# A minibinder for a Sphingomonadales nuclear transport factor 2 family protein

The target was a nuclear transport factor 2 family protein from Sphingomonadales.

Target sequence: MPKQCTEVNLADWEDRIKRLEDAEAIRNLIASYGPAADRGDAKTVSEIWWKDGAYDVGGFGVSKGRVEIAALITGDTHRQLMAKGCAHILSPHEIDLEGDRATATGYSTVFRKSDSEYEAWRVSFNEWIFEKREDEWRAVLRVNRPVDGKGGLNEH

Starting binder: SSRSPGVLARQRAIAQTLIRKLERVMRQILQKASVDDEDLEIFWDAADLANFLHRLVDAIDNDDDDALDELTDDEFDETTRSTEALVARFARRQ

In silico complex, binder last:
């Protein structure tokens, strides 16, 4: 009984640290979207996804691959937001890690400057799928839907 | 801004011409059935150059002296040269 209790070996610590590192990498990817989008950094935005990844933006369609995802940042709608002043705020996301695959869910709000104020231009719920390939995490899918009280992939 | 109205008007006109060229390159890449790594690099570079030029046009249109101080003549000259090189690079791939 004594040897079975409370003992932590090196392999257990390495596994726990790896899971924390995986979750942190995913959190950093999600957190990087807003500032990158707001500065018009199409490269940084598109690199959040794997080359075969997709971004499904409710009301705007599905962008497949990095060129189409980058084009969301260079397009007229986004450029007009940037010109007025915008902030894409992504909340902390709940992450469900399972080996080399993870799902993440959370809210995002686009604030847009209007005269002397900032207004919520778009409030959305996000569902992401991430994959780890060659020791790197990137998104394979993000689904963004306007908030209607449900917010999930199953609802839209 | 230390730039005269005449200089700013000329820079604005050049910037708009360069933006149209960059947007054409990006649209042509976006329409390709297959995109390779060099196409993606060209798209990214075009996006960065277009961002600078759009910010310059906006700064001029809004009389934003702080932004104009950050968007220097040297950067404009470099952006002009880089845009022309990028357009030529893309054309050679066609």
């Amino acid at each position: 009984m004594p040897k079975q209790c409370t003992e932590v070996n090196l392999a257990d610590w390495e596994d726990r640290i790896k899971r924390l590192e995986d979750a942190e990498a995913i959190r950093n990817l999600i957190a990087s979207y807003g500032p990158a989008a707001d500065r018009g950094d199409a490269k940084t935005v598109s690199e959040i996804w794997w080359k075969d990844g997709a971004y499904d933006v409710g009301g705007f369609g599905v962008s497949k691959g990095r060129v189409e995802i980058a084009a969301l940042i260079t397009g007229d709608t986004h450029r007009q937001l940037m010109a007025k002043g915008c902030a894409h705020i992504l909340s902390p996301h709940e992450i469900d890690l399972e080996g080399d695959r993870a799902t993440a869910t959370g809210y995002s709000t686009v604030f847009r400057k209007s005269d002397s104020e900032y207004e919520a231009w778009r409030v959305s719920f996000n569902e992401w799928i991430f994959e780890k390939r060659e020791d790197e995490w990137r998104a394979v899918l993000r689904v963004n839907r306007p908030v209607d009280g449900k917010g999930g992939l199953n609802e839209h | 801004s230390s730039r005269s109205p005449g200089v700013l008007a000329r820079q604005r006109a050049i910037a708009q011409t360069l933006i149209r060229k960059l947007e054409r390159v990006m649209r042509q890449i976006l329409q390709k059935a297959s995109v390779d790594d060099e196409d993606l690099e060209i798209f990214w570079d075009a996006a960065d150059l277009a961002n600078f030029l759009h910010r310059l046009v906006d700064a001029i249109d809004n009389d934003d002296d702080d932004a104009l101080d950050e968007l220097t003549d040297d950067e404009f000259d470099e952006t002009t040269r880089s845009t022309e090189a990028l357009v030529a690079r893309f054309a050679r791939r066609q």

Every structure and every judgment of binding here came from computational prediction, not measurement.

## Trial 1: L30A

Leu30, in the binder's first helix, packed against target Val67, Glu68 and Ala71. The L30A variant was predicted to bind far worse than the parent sequence and was discarded. It could not be placed reliably on the target, probably because alanine removed nonpolar surface on which this design depended.

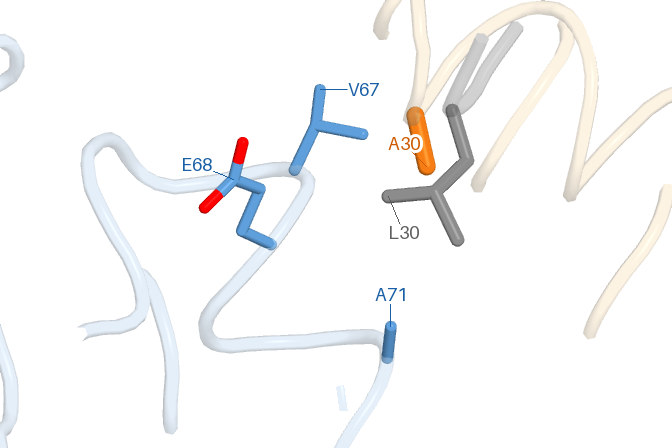
L30A near target Val67, Glu68 and Ala71, with the old side chain gray, the new one orange and target residues blue. Throughout, dashed lines are the polar contacts of just the one model drawn; the text counts only contacts that most of the models share.

## Trial 2: V35I, D37Q, W44E, A47F

The binder's loop residue Val35 touched target Val67. In its second helix, Asp37 formed a salt bridge with target Lys51, Trp44 lay against Lys43 and Glu47 while hydrogen-bonding to Ser46, and Ala47 grazed Ala42 and Thr74.

With these edits, the modelled hold on the target was far weaker, and they were dropped. No dependable binding arrangement emerged. Losing a charge pair, losing a ring or crowding position 47 could each have contributed.

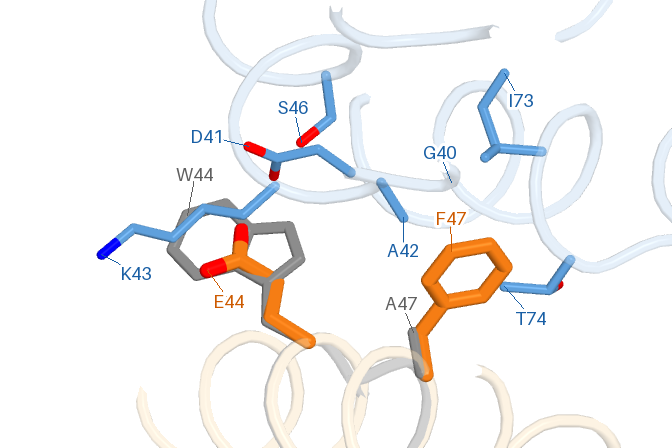
W44E and A47F near target Ala42, Lys43, Ser46 and Thr74, with the variant overlaid on the parent's pose.

## Trial 3: E23S, L40F, A47I, N51K

Binder Glu23 only brushed target Arg79, Leu40 rested on Arg66 and Val67, Ala47 lay near Ala42 and Thr74, and Asn51 hydrogen-bonded to the backbone of Gly40.

Together, the edits sharply weakened predicted binding and were rejected. The binder's placement was again uncertain. Both this trial and the previous one enlarged Ala47, suggesting limited room there, although neither isolated that edit.

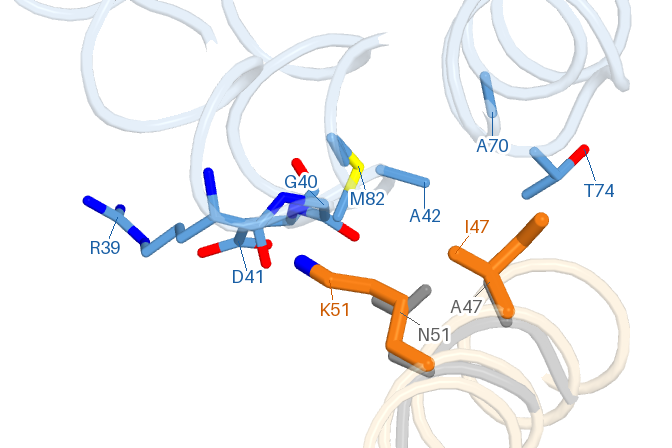
A47I and N51K near target Gly40, Ala42 and Thr74, with the variant overlaid on the parent's pose.

## Trial 4: W44Y

Binder Trp44 packed against target Lys43 and Glu47 and hydrogen-bonded to Ser46. W44Y was expected to raise affinity greatly, and the variant became the parent sequence.

Tyr44 kept the Lys43 packing and the Ser46 bond but no longer lay against Glu47. A smaller ring with a hydroxyl at its tip may have fitted this polar surface more comfortably, though the contacts alone did not explain so large a gain.

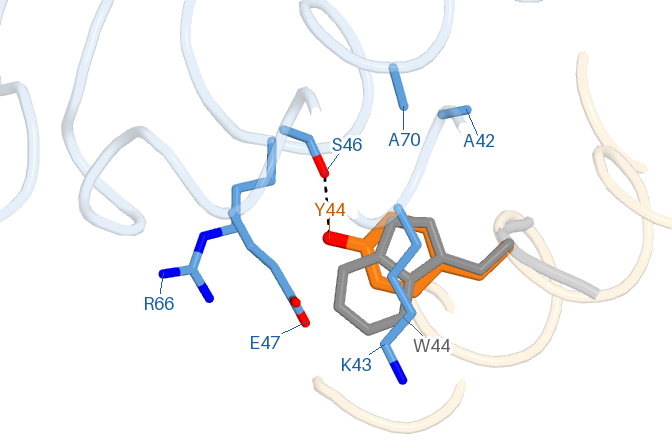
W44Y near target Lys43, Ser46 and Glu47.

## Trial 5: E23D, L30A, H54F, D58K

Binder Glu23 had no lasting contact, while Leu30 covered target Val67, Glu68 and Ala71. Further along the binder, His54 packed against and hydrogen-bonded to target Arg79, and Asp58 grazed Ala83.

The variant was predicted to be a better binder than the parent sequence, and all four edits were carried forward.

Asp23 formed a salt bridge with target Arg79, and Phe54 spread across Arg79, Met82 and Ala83. Lys58 touched Ala83 and hydrogen-bonded to the Met82 backbone, a suitable partner because carbonyls near a helix's end favor positive donors. Binder Asn51 also settled against target Gly40. Ala30 merely skimmed Val67, so the new contacts, or Tyr44, may have offset an edit that had been costly in trial 1. No edit could be credited individually.

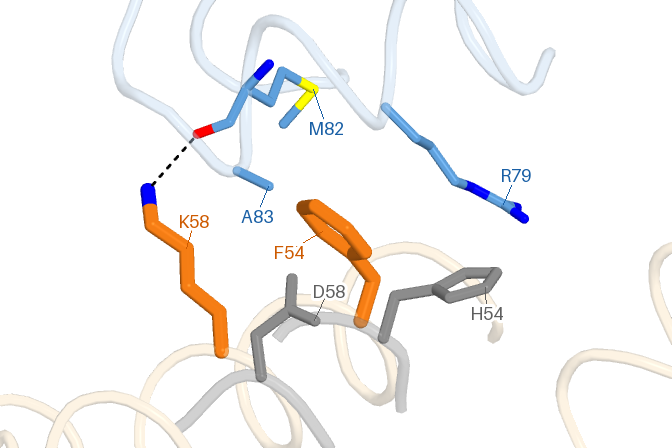
H54F and D58K near target Arg79, Met82 and Ala83.

## Trial 6: V35I, Y44F, A50L, F54H

Binder Val35 and Ala50 lightly touched target Val67 and Arg79, respectively. Tyr44 engaged Lys43 and Ser46, and Phe54 covered Arg79, Met82 and Ala83.

The variant's computed grip was much weaker, so the parent sequence stayed. Ile35 packed on target Val67 and Leu50 still just reached Arg79, but Phe44 lacked the hydroxyl needed to bond with Ser46. His54 hydrogen-bonded to Arg79 while giving up Met82 and Ala83. Binder Ile29, Leu40 and Phe43 also lost their packing on target Val67, Arg66 and Ala70, respectively. The damage probably reflected several of these losses.

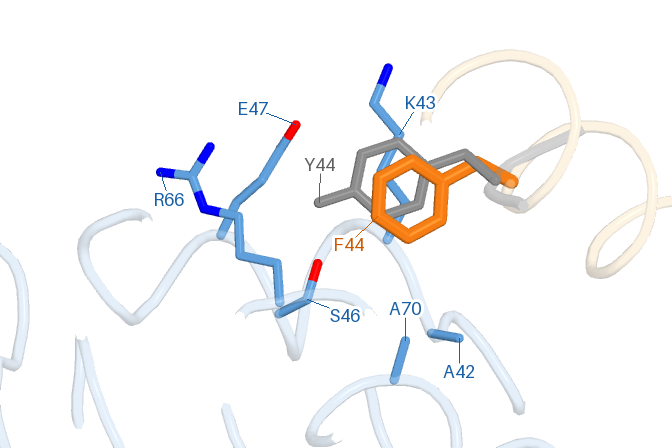
Y44F near target Lys43 and Ser46.

## Trial 7: L53F

Leu53, in the binder's second helix, made no persistent contact with the target. L53F had little effect on predicted binding and was not kept. Phe53 was equally uninvolved, so the ring apparently had nothing to engage.

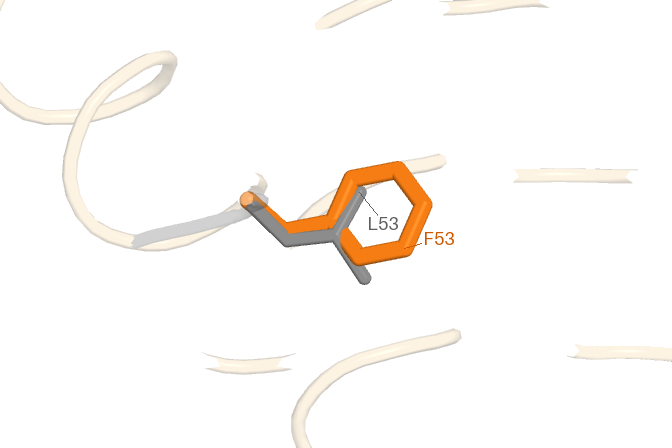
L53F, with no target residue close enough to draw.

## Trial 8: N51L

Binder Asn51 hydrogen-bonded to the backbone of target Arg39 and packed against Gly40. N51L was expected to leave affinity essentially intact, and asparagine was retained. Leu51 preserved the packing, while binder Arg55 now bonded to the Arg39 backbone, perhaps compensating for the missing amide.

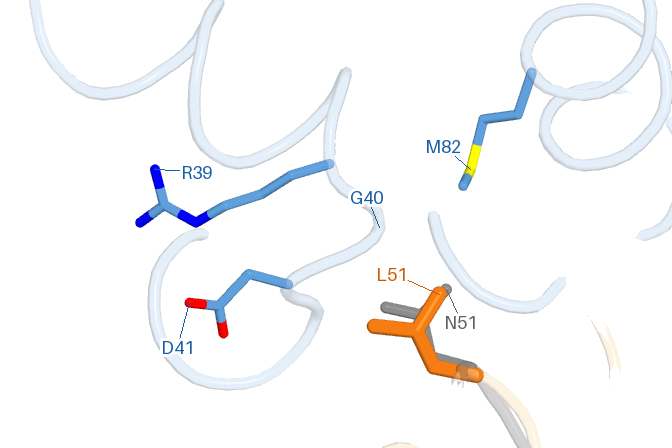
N51L near target Arg39 and Gly40.

## Trial 9: F43L

Binder Phe43 lay across Val67, Ala70 and Ala71 on a target helix. The F43L variant was modelled as a far poorer binder than the parent sequence and was rejected.

Leu43 only grazed Val67 and Ala70. Binder Ile29 also lost its packing on Val67, and binder Asp48 came near the like-charged target Asp41. The small target side chains offered a shallow nonpolar patch, which a broad ring probably covered much better than leucine could.

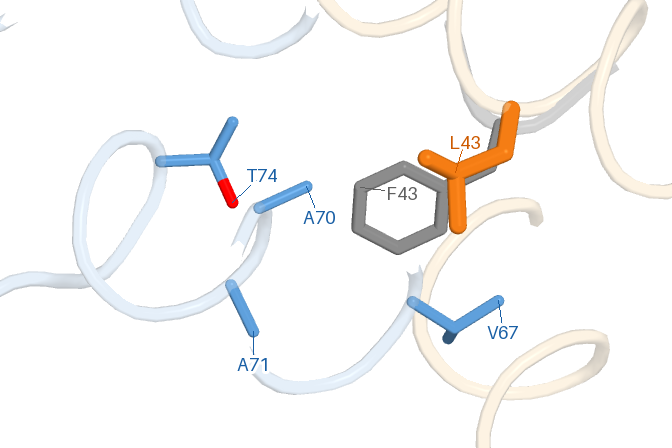
F43L near target Val67, Ala70 and Ala71.

## Trial 10: A30V

Binder Ala30 made only glancing contact with target Val67. In the A30V variant, the predicted hold was about the same, and alanine stayed. Val30 did pack against Val67, but extra bulk here seemed to matter little in this background.

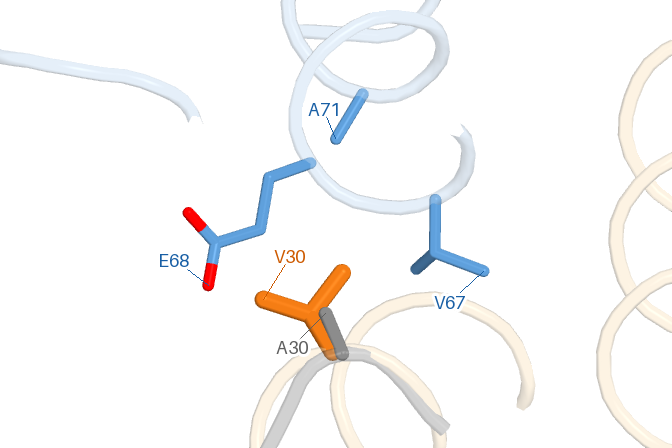
A30V near target Val67, Glu68 and Ala71.

## Trial 11: I29V

Ile29, in the binder's first helix, also leaned on target Val67. I29V left computed binding roughly unchanged and was not adopted. Val29 maintained the contact, suggesting that isoleucine's additional carbon was dispensable.

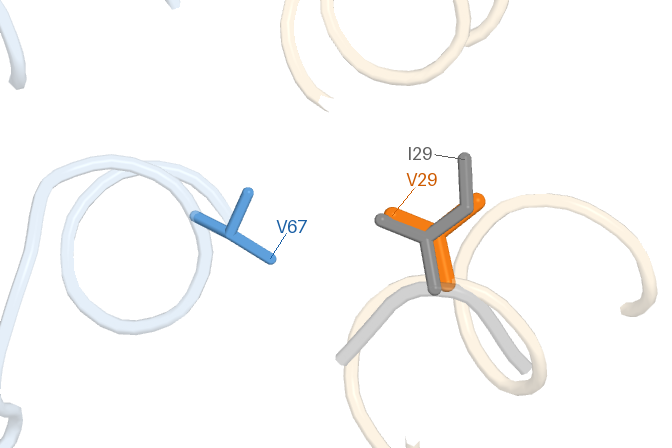
I29V near target Val67.

## Trial 12: K58R

Binder Lys58 hydrogen-bonded to the backbone of target Met82 and touched Ala83. K58R was expected to preserve affinity at about the same level, and lysine remained. Arg58 kept these interactions and added packing against Met82. Either long, positive side chain appeared able to serve the backbone carbonyl.

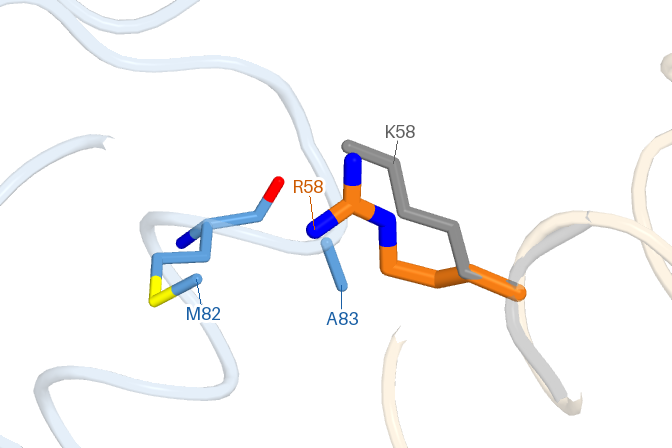
K58R near target Met82 and Ala83.

## Trial 13: D37L, L40F, F43Y, Y44R

Along the binder's second helix, Asp37 paired with target Lys51, Leu40 touched Arg66, Phe43 covered Val67, Ala70 and Ala71, and Tyr44 engaged Lys43 and Ser46.

This variant was predicted to bind far worse than the parent sequence and was set aside. It docked differently. Leu37 met target Tyr118, Phe40 met Ala87, Phe111 and Tyr118, Tyr43 hydrogen-bonded to Asp38, and Arg44 bonded to the backbones of Asp38 and Cys86. Changing so many anchoring residues at once probably undid the original fit, and the new contacts did not compensate.

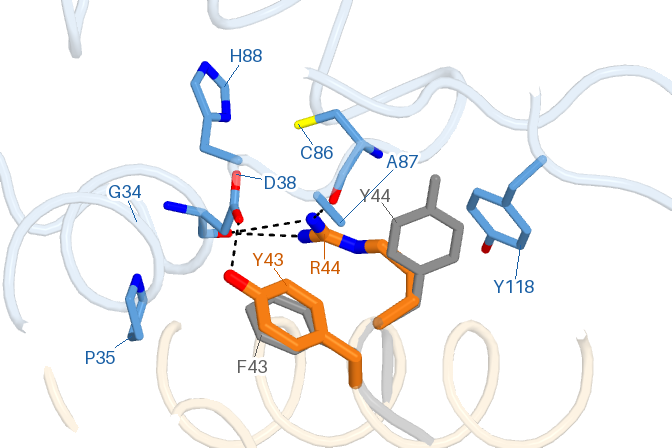
F43Y and Y44R near target Asp38, Cys86 and Ala87, with the old binder overlaid on the new pose.

## Trial 14: R24A

Arg24, in the binder's first helix, had no sustained contact with the target. The modelled hold of the R24A variant was essentially unchanged, and the edit was not kept. Ala24 made no lasting contact either, consistent with a position outside the interface.

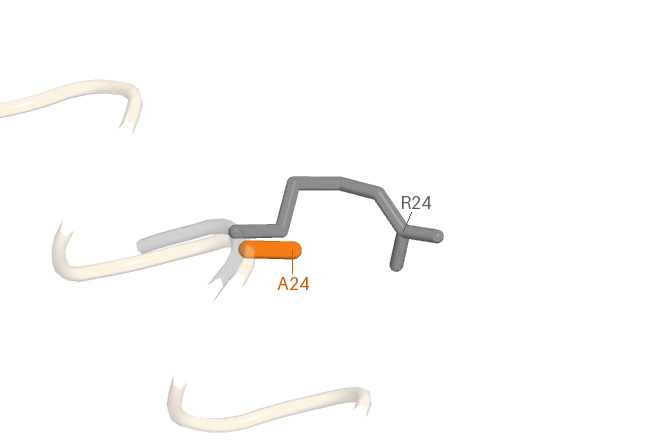
R24A, with no target residue near enough to show.

## Trial 15: I29K, A30V, D37E, F54Y

Binder Ile29 packed on target Val67, which Ala30 only brushed. Asp37 paired with target Lys51, and Phe54 spanned Arg79, Met82 and Ala83.

These edits greatly weakened predicted binding and were discarded. Glu37 kept the salt bridge and Val30 packed on Val67, but Lys29 hardly reached that residue. Tyr54 stayed on Arg79 and bonded to its backbone, losing Met82 and Ala83, while binder Asp48 approached target Asp41. Since A30V alone had been neutral, the added polarity at 29 and 54 was a plausible, unproven cause.

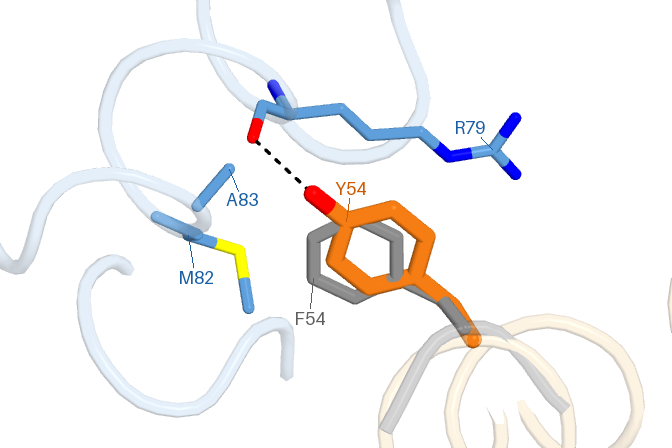
F54Y near target Arg79, Met82 and Ala83.

## Trial 16: I29L

Binder Ile29 rested against target Val67. I29L was expected to leave affinity largely intact, and isoleucine stayed. Leu29 touched Val67 only lightly, suggesting that close packing here was not essential among nonpolar side chains.

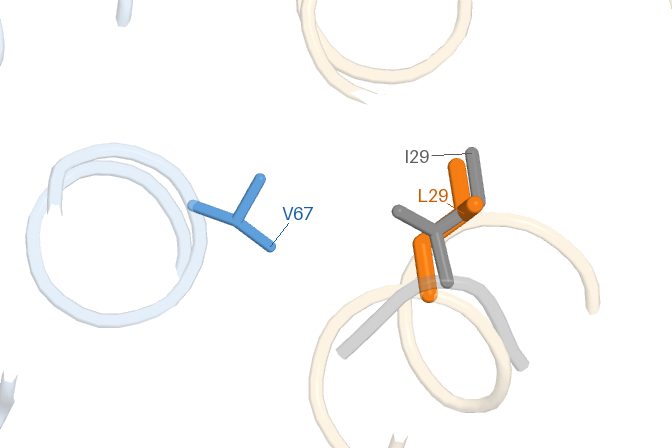
I29L near target Val67.

## Trial 17: D23Y, A50G, N51F, F54D

Binder Asp23 formed a salt bridge with target Arg79, which Ala50 grazed. Asn51 engaged target Arg39 and Gly40, and Phe54 covered Arg79, Met82 and Ala83.

The variant was computed to be a much worse binder than the parent sequence and was rejected. Tyr23 packed against and hydrogen-bonded to Arg79, Asp54 took over the salt bridge, and Phe51 turned to Met82. Gly50 made no steady contact, and binder Lys58 shifted its backbone bond from Met82 to Ala83. Pairing with Arg79 apparently could not replace the broad packing at 54, although glycine may also have loosened the binder's helix.

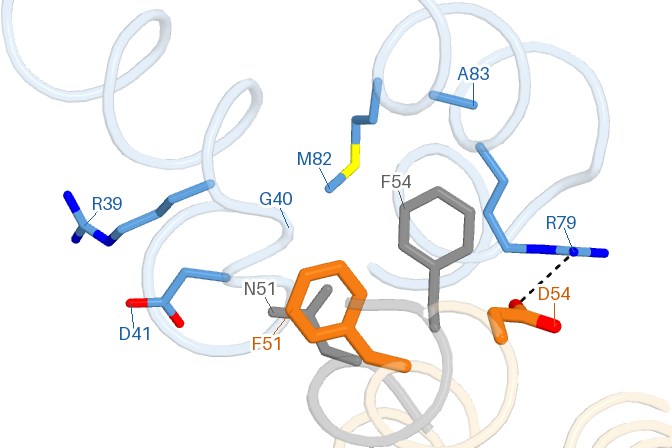
N51F and F54D near target Gly40, Arg79, Met82 and Ala83.

## The final design and what the target favored

The best design came from trial 5 and carried E23D, L30A, W44Y, H54F and D58K. It was predicted to bind far better than the starting binder, with a confidently modelled interface.

Final binder: SSRSPGVLARQRAIAQTLIRKLDRVMRQIAQKASVDDEDLEIFYDAADLANFLFRLVKAIDNDDDDALDELTDDEFDETTRSTEALVARFARRQ

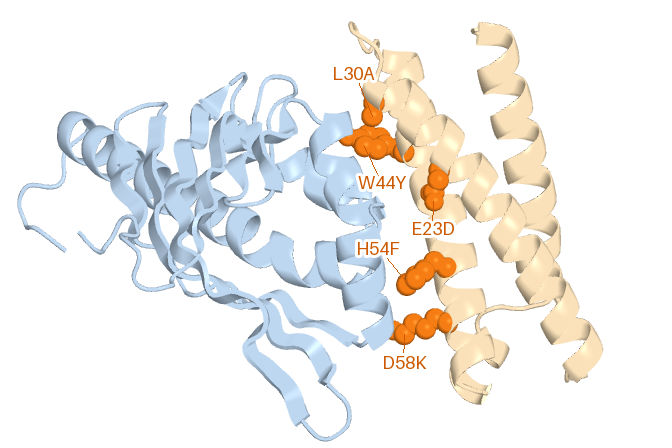
The final complex, with the target pale blue, the binder pale orange and side chains that differ from the start shown as orange spheres.

The predictions favored three aromatic residues on the binder's second helix. Phe43 covered target Val67, Ala70 and Ala71, and Tyr44 combined packing on Lys43 with a hydrogen bond to Ser46. Single edits supported both. Phe54 spanned Arg79, Met82 and Ala83, and every more polar replacement lost the latter two, though always alongside other edits.

Around these, the favored design placed acidic residues at 23 and 37, opposite target Arg79 and Lys51, and a positive donor at 58, either lysine or arginine, by the Met82 backbone. Binder Met26 and Leu40 added packing on target Thr74 and Arg66, but their importance was not isolated. Position 29 accepted isoleucine, valine or leucine, position 30 alanine or valine, and position 51 asparagine or leucine. The edits at 24 and 53 made little difference.

The predictions argued most clearly against replacing the ring at 43 with leucine, and against trimming Leu30 without support elsewhere. More tentatively, they disfavored bulk at 47, charge at 29, polarity at 54, loss of the tyrosine hydroxyl at 44, and arrangements that brought binder Asp48 close to target Asp41.